Minibinder mutations against ribosomal RNA small subunit methyltransferase A

The target was ribosomal RNA small subunit methyltransferase A from the Parcubacteria group, possibly a single domain of it. The site lay in the C-terminal half of the sequence, across helices, loops and short stretches of strand.

Target sequence: MKTHSDKTNDSEKFAHKKSLGQNFLTSNVVPNWMCEAAEVQNGEIILEIGPGTGMLTETLLKKGAKVIAVEADDRAISKLEETFAKEIGNQQLTIHHGDIRELTPEKLHLEDKKFKVVANIPYYLSGFLLRTLLENPIQPSNLTFLIQKELAERIARDKKESLLSLSVKVFGDPVYKKTVSRGHFHPQPKVDSAILSIYNINSKNFNNLSQNLFFSTLHLG

Starting binder, 88 residues: MSEEEKKRIEEAKELAIEIIKKLLAIRKSGKPITEEEREKILDLYEKFLKKVASKEEQKEILEEVKKLLEKNDSHSAIMIARKLLDLL

Predicted starting complex, target first:
């Protein structure tokens, strides 16, 4: 059974569809800057959130990192498994299919302060992930995000503190590492990005609050 | 969400920001919390709790915060404020 409409599996352009809300990096330049900011070393464990097409993933693997990736998009997972079959086979790369909001560091068998986070994530998740990763009893030793420039400025440079900026500063030292022009992405986003790193993440866990205090805020008006 | 509820939440956020800023500054200084600082923080906390908790909860939480400040545990006092806001 033939169809003449099959001129174009490549025309499906899956990695580029606007409905996915993704802007992907066009070269390894920005991933190299991110690895430098995170101080990635051979043999280190890196949690990568939302690897997408794998541009950052490739750079991390080339630096000798062991990568634990969390990805929710079935199409991205299929592409990653094809691209990095060797690294998956030798267990340098492990891909967890799921939502990072449910795949906590504990569930990923990560050990406190024995991993770094390096991720290029959509800006609407950045605040949530910063809080979630920093507030977890199992914390990274440092964290490097590629995020919207305005958000990085608000966290690391802004004179006026917000709940988000204070939430980060409670746990570590945010550093605005580098502006990343929108020309490094395809499709090109409307605004520039920045590399934000968080260093000196403290090891104090929030374990002293009484259980009564946790539940008392559930009052119904 | 009613306009009154939006205003209450915004006022609670402003109070929480002030509490966290003061506690973070103290923690960064490395110095014990002074009695004057403790009194100012507890006053802000009392106003904050009126926005986010029942009267019974206000008393219980204030006592816990007071104990934390006497132990110079700024981090836990910050985290209480953040968790209460997360539940609004």

All structures and effects on binding described here came from structure prediction, not from experiments. Each binder mutant was made from, and compared with, the best design so far, called the reference. The first reference was the starting binder, which could not be placed reliably on the target.

R27E/S76T altered helices 1 and 4, where the original contacts were unknown. The pair was predicted to be neutral and was dropped. The binding position remained uncertain.

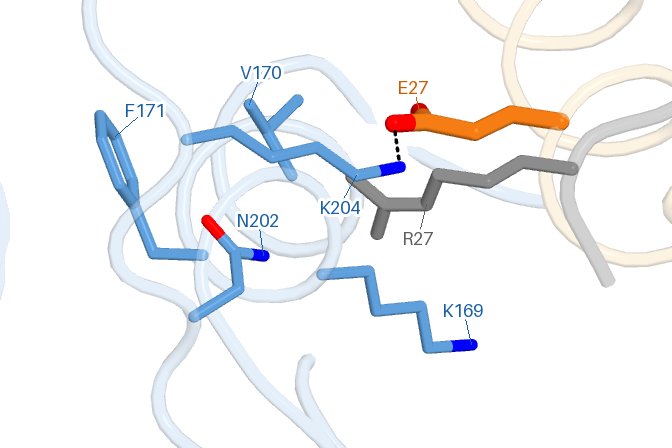
R27E near target Lys169, Val170 and Phe171, with the old side chain gray, the new one orange and target residues blue. Only one of the repeated predictions is pictured each time, with dashes for its possible hydrogen bonds; a bond that most other predictions lack is treated as absent in the text.

A53V/L87Q changed a loop alanine and a helix 4 leucine, also without known contacts. This mutant was expected to be a stronger binder and became the reference. Val53 grazed target Ser216 and Leu218, and Gln87 grazed target Phe215 and Thr217. Such light contacts did not explain the gain.

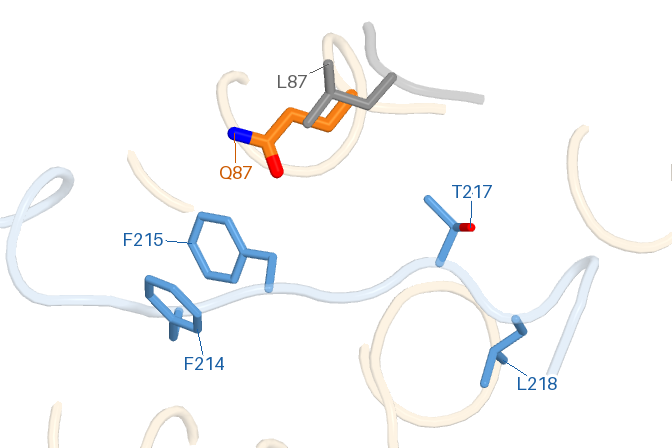
L87Q near target Phe215 and Thr217.

K51L/S54H/E57R/R82N ranged from helix 2 to helix 4. Lys51 had no stable contact, loop Ser54 and helix 3 Glu57 both brushed target Ser216, and Arg82 formed a salt bridge with target Glu135 while lying near the like-charged target Arg131. The set was computed to be unfavorable. The binder lost its defined position, and no single mutation could be blamed.

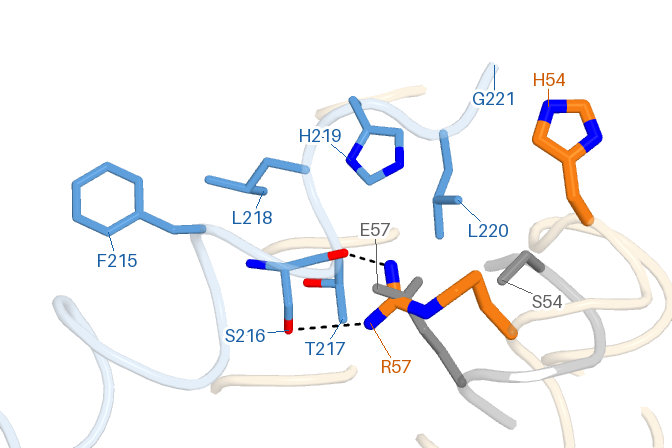
E57R and S54H near target Phe215 and Ser216.

Y45Q replaced a helix 2 tyrosine that had no lasting target contact. It was predicted to be deleterious, and placement again became uncertain. The tyrosine may have supported the binder's own fold.

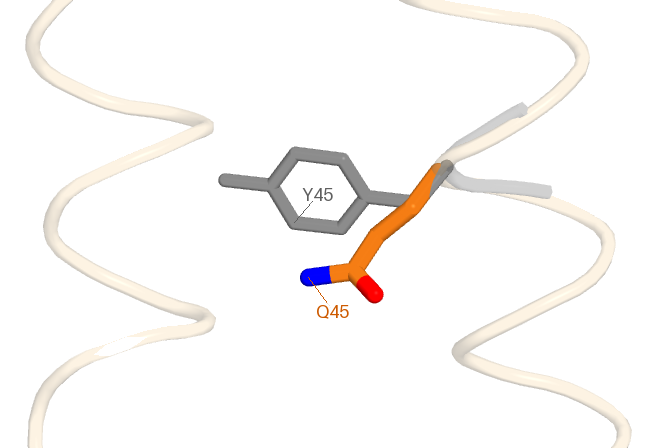
Y45Q, with the mutant laid onto the earlier pose and no target residue close enough to draw.

R82L removed the helix 4 arginine lying by target Glu135 and Arg131. It was predicted to be beneficial and was kept. Leu82 lightly touched target Arg131, Leu163 and Ser167, while binder Ile17 and Leu84 gained packing on target Ser162 and Leu218, respectively. Relief of charge repulsion probably outweighed the lost salt bridge.

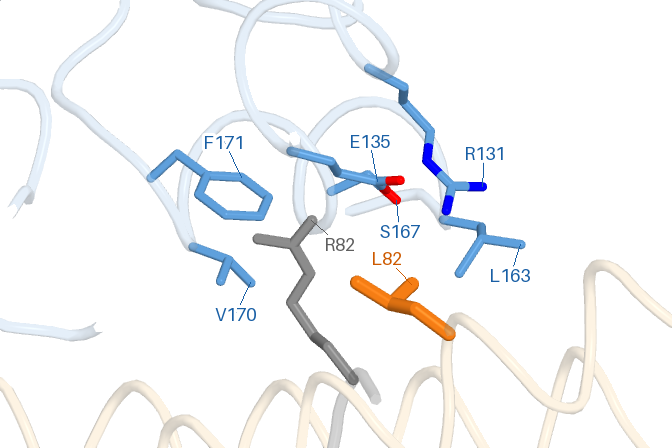
R82L among target Arg131, Glu135, Leu163 and Ser167.

L24Y/L82V/L84S replaced Leu82 and two other leucines: Leu24 in helix 1 had rested on target Lys169 and Val170, and Leu84 in helix 4 on target Leu218. The combination was computed to be highly unfavorable and left no dependable pose. Altering several hydrophobic contacts at once may have spoiled the fit.

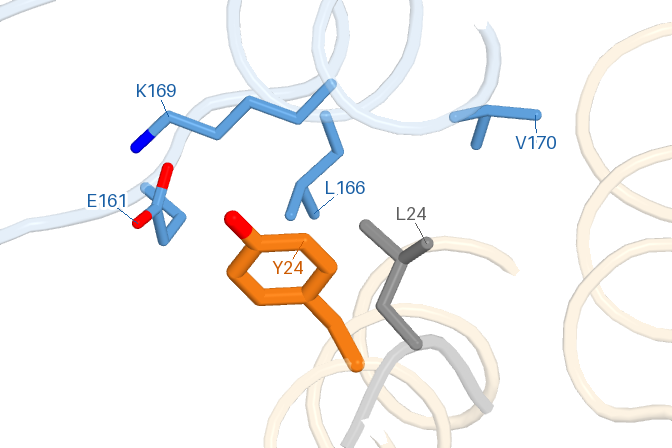
L24Y near target Lys169 and Val170.

In I20L/K71A/S74R, only Ile20 of helix 1 had held a stable contact, with target Leu166; Lys71 in helix 3 and Ser74 in helix 4 had none. The mutant was expected to be a much stronger binder and became the reference. In a shifted pose, Leu20 reached target Val170 as well as Leu166, Arg74 hydrogen-bonded to the target Asn202 backbone, and Ala71 stayed clear. Binder Arg27 also settled against target Val170 and Phe171. Better packing and arginine's reach could both have helped.

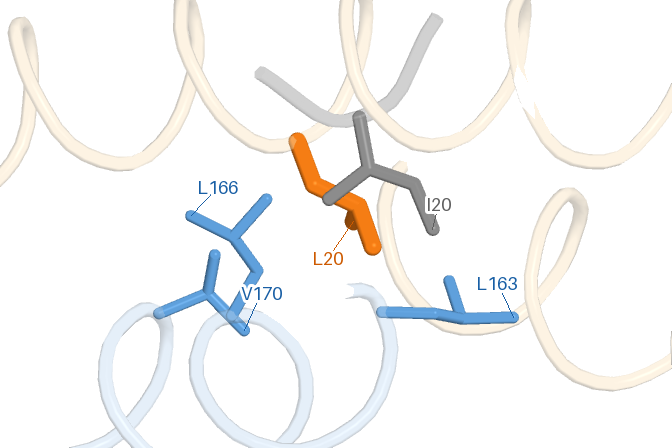
I20L near target Leu163, Leu166 and Val170.

E57H/L68Y/M79E changed two noncontacting helix 3 residues and Met79, which lay in helix 4 against target Glu135 and Phe215. The set was predicted to be neutral and was not kept. The pose moved, and Glu79 only skimmed target Glu135, with His57 and Tyr68 still clear. New packing of binder Leu82 on target Arg131 and Ser167 may have offset losses around target Phe214.

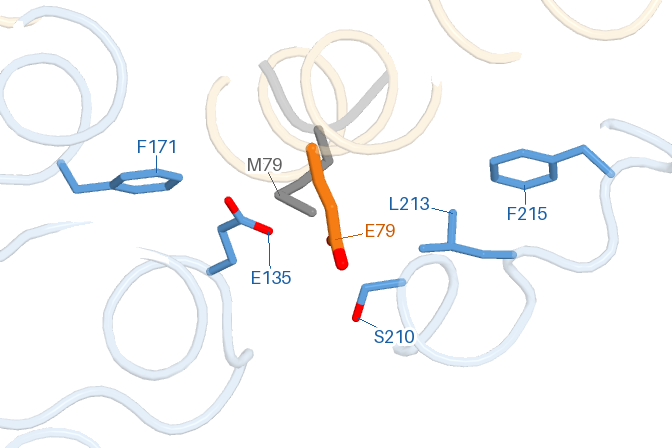
M79E near target Glu135 and Phe215.

N72Q/H75K paired a noncontacting loop residue with His75 of helix 4. The histidine had hydrogen-bonded to target Ser203 and the Glu135 backbone, and nestled against target Phe171 and Lys204. The pair was predicted to be strongly deleterious. Gln72 brushed target Asn205, while Lys75 bonded to the target Asn136 backbone and lay on Phe171 and Phe206. The binder shifted, and its Arg27 and Arg74 both lost target Asn202. A flexible lysine probably could not reproduce the ring's combination of packing and hydrogen bonding.

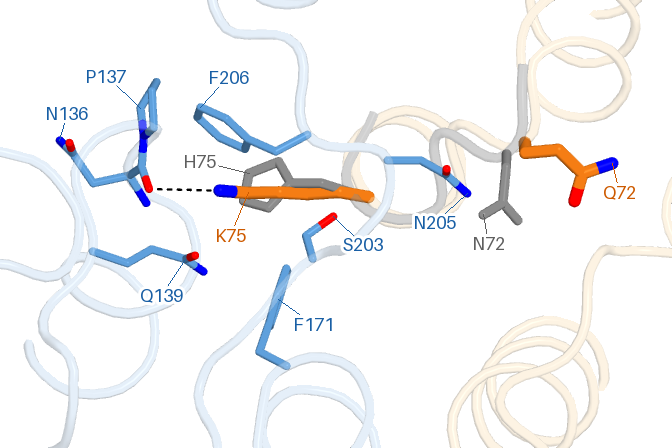
H75K and N72Q near target Asn136, Phe171, Asn205 and Phe206.

I80W/L85Y enlarged two helix 4 residues, of which Ile80 had touched target Phe214 and Leu218, and Leu85 target Leu163. A weaker binder was expected. Trp80 hydrogen-bonded to target Ser210 and lay on Leu213 and Phe214, and Tyr85 kept the leucine's partner. However, the salt bridge from binder Lys28 to target Asp173 disappeared, suggesting that the bulk disturbed the wider fit.

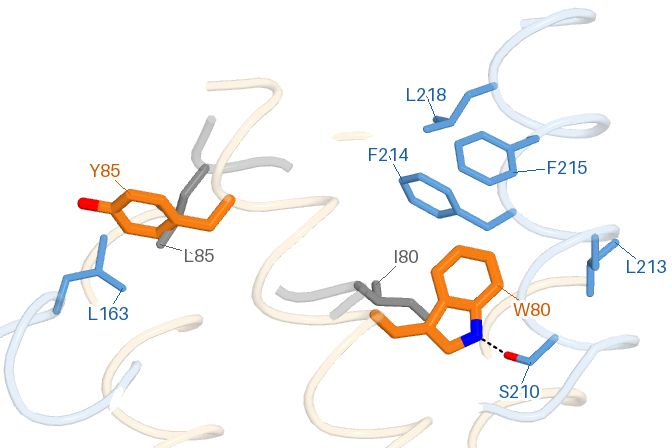
I80W and L85Y near target Leu163, Ser210, Leu213 and Phe214.

R74H replaced the helix 4 arginine bonded to the target Asn202 backbone. The mutation was computed to be very unfavorable. His74 made no lasting contact, and binder Leu20 and Arg27 lost some of theirs. Histidine was probably too short to make a bond that helped seat the whole binder.

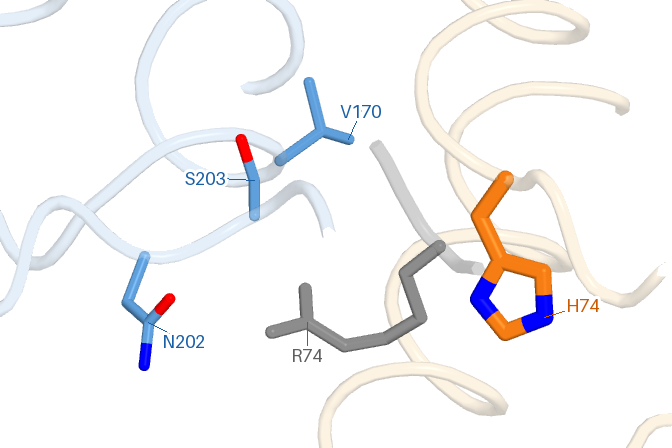
R74H near target Asn202 and Ser203.

R74S/H75N/S76K/M79E rewrote the start of helix 4. Arg74 and His75 had bonded to target Asn202, Ser203 and Glu135, Ser76 had grazed target Phe206 and Phe215, and Met79 had rested on target Glu135 and Phe215. The mutant was expected to be a far weaker binder. It took a different pose, with Asn75 and Glu79 on target Phe206, and Ser74 and Lys76 out of contact. Losing the Arg74 and His75 hydrogen bonds was a plausible cause.

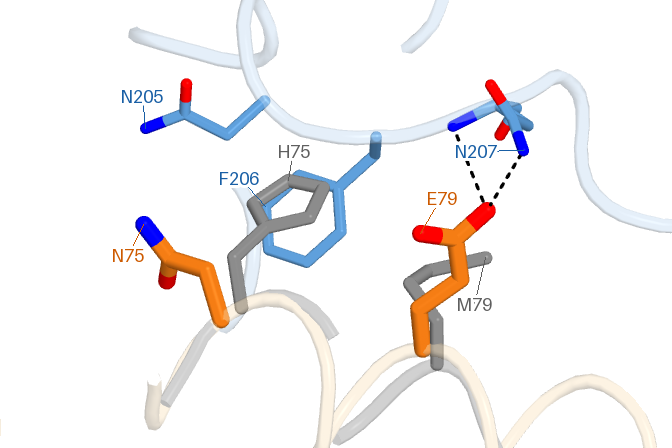
H75N and M79E near target Asn205 and Phe206, with the old binder laid onto the new pose.

R27Y/L84I changed Leu84, by then without stable contact, and Arg27 of helix 1. The arginine had formed a salt bridge with target Asp173, hydrogen-bonded to Asn202 and the Lys169 and Asn200 backbones, and lain along Val170 to Gly172. The pair was predicted to be severely deleterious, and no reliable pose remained. Tyrosine lacks arginine's charge and multiple hydrogen-bond donors, which likely mattered more than the conservative L84I.

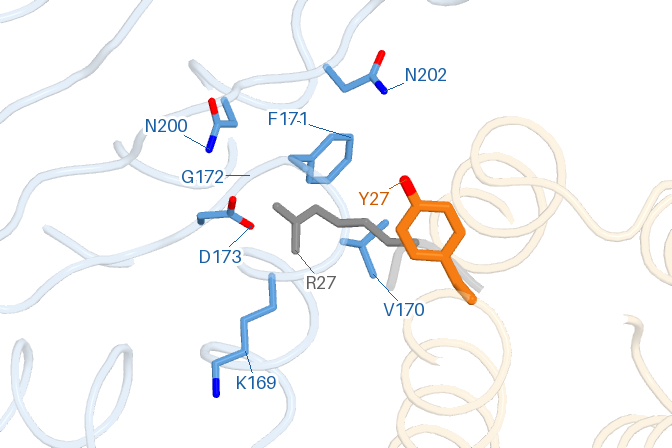
R27Y near target Lys169, Asp173, Asn200 and Asn202.

S76W put a large ring in helix 4 where serine had just reached target Phe206 and Phe215. It was computed to be strongly unfavorable. Trp76 only grazed target Phe206, and the binder shifted, breaking the bonds from its Arg27 to target Asn202 and its Lys28 to target Asp173. The rigid indole probably did not fit.

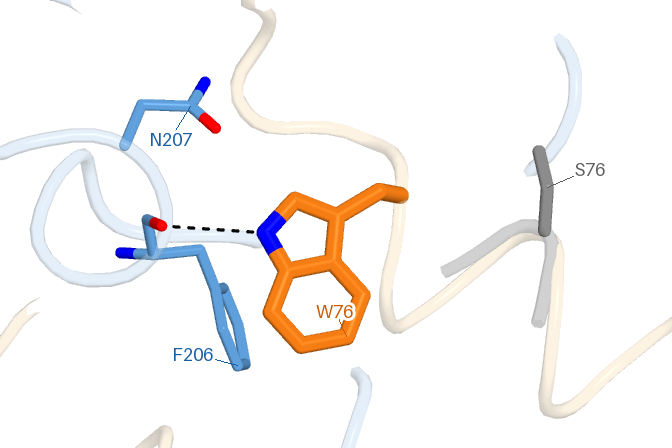
S76W near target Phe206 and Asn207, with the old binder laid onto the new pose.

L82N made a polar residue of the helix 4 leucine, then resting on target Glu135 and Phe171. A much weaker binder was expected. Asn82 touched target Arg131 and hydrogen-bonded to Glu135 but left Phe171, and binder Arg27, Arg74 and His75 all lost hydrogen bonds. The new polar contact apparently could not replace hydrophobic packing on the aromatic ring.

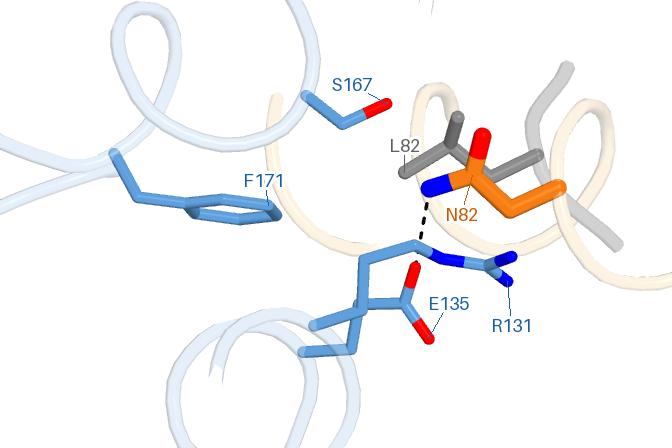
L82N among target Arg131, Glu135 and Phe171.

R27L/L68H/N72A/D73Y replaced Arg27, with its network around target Asp173, the noncontacting Leu68 and Asn72, and loop Asp73, which had brushed target Phe206 and Gln211. The set was predicted to be highly deleterious. In a shifted pose, Leu27 merely skimmed target Val170, and the other new residues made no stable contact. Loss of the arginine's polar bonds was again the likeliest cause, though it was not tested alone.

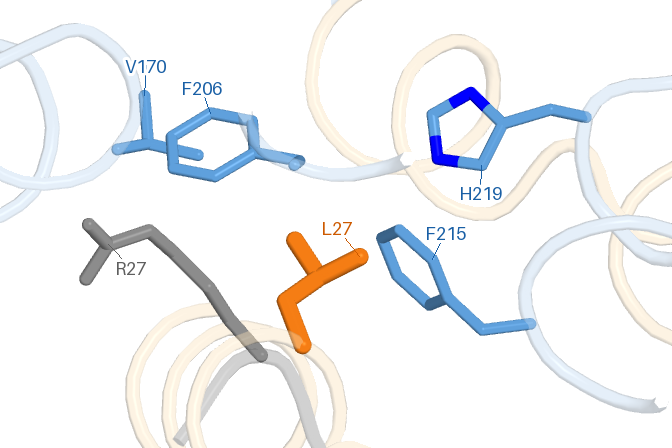
R27L near target Val170, with the old binder laid onto the new pose.

D43S/E57K/S76M/M79V changed noncontacting acidic residues in helices 2 and 3, along with Ser76, lightly touching target Phe206 and Phe215, and Met79, on target Glu135 and Phe215. The set was computed to be favorable and was kept. Met76 lay on target Ser210 and Phe214, and Val79 on target Glu135, Phe171 and Phe214; Ser43 and Lys57 stayed clear. Flexible methionine and compact valine may have suited this aromatic surface, though no mutation's share was isolated.

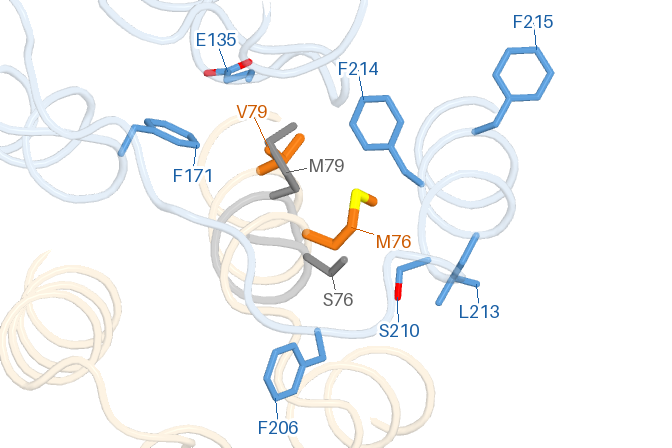
M79V and S76M near target Glu135, Phe171, Ser210 and Phe214.

That mutant was the best overall and was expected to be a far stronger binder than the starting design, with a confidently modelled interface. It carried I20L/D43S/A53V/E57K/K71A/S74R/S76M/M79V/R82L/L87Q.

Final binder: MSEEEKKRIEEAKELAIEILKKLLAIRKSGKPITEEEREKILSLYEKFLKKVVSKEKQKEILEEVKKLLEANDRHMAIVIALKLLDQL

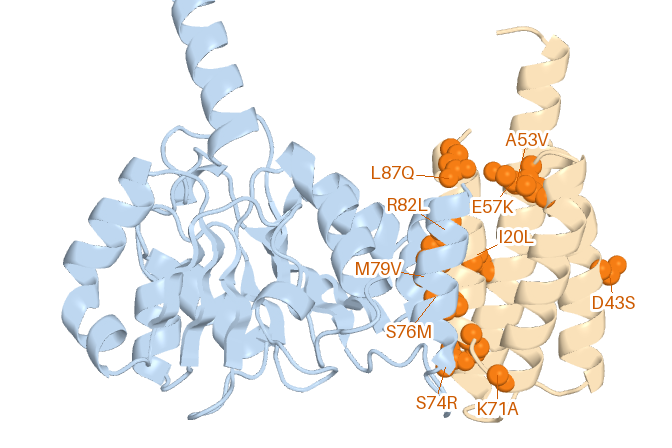
The final complex, with the target pale blue, the binder pale orange and side chains that differ from the start as orange spheres.

The predictions favored an interface carried by binder helices 1 and 4. Its polar anchors were Arg27, facing target Asp173 and nearby backbone, Arg74, reaching target Asn202, and His75, between target Glu135 and Ser203. Binder Lys28, Lys83 and Asp86 added salt bridges to target Asp173, Glu135 and Arg131, respectively. The favored hydrophobic contacts used aliphatic side chains: binder Ile17, Leu20, Leu24 and Leu85 over target Leu163, Leu166 and Val170, and binder Met76, Ile78, Val79 and Leu82 around target Phe171 and Phe214. The predictions argued against replacing the three anchors, placing arginine or asparagine at binder position 82, or putting tryptophan at 76. Large aromatics at 24, 80 and 85 also appeared in disfavored mutants, though only alongside other mutations.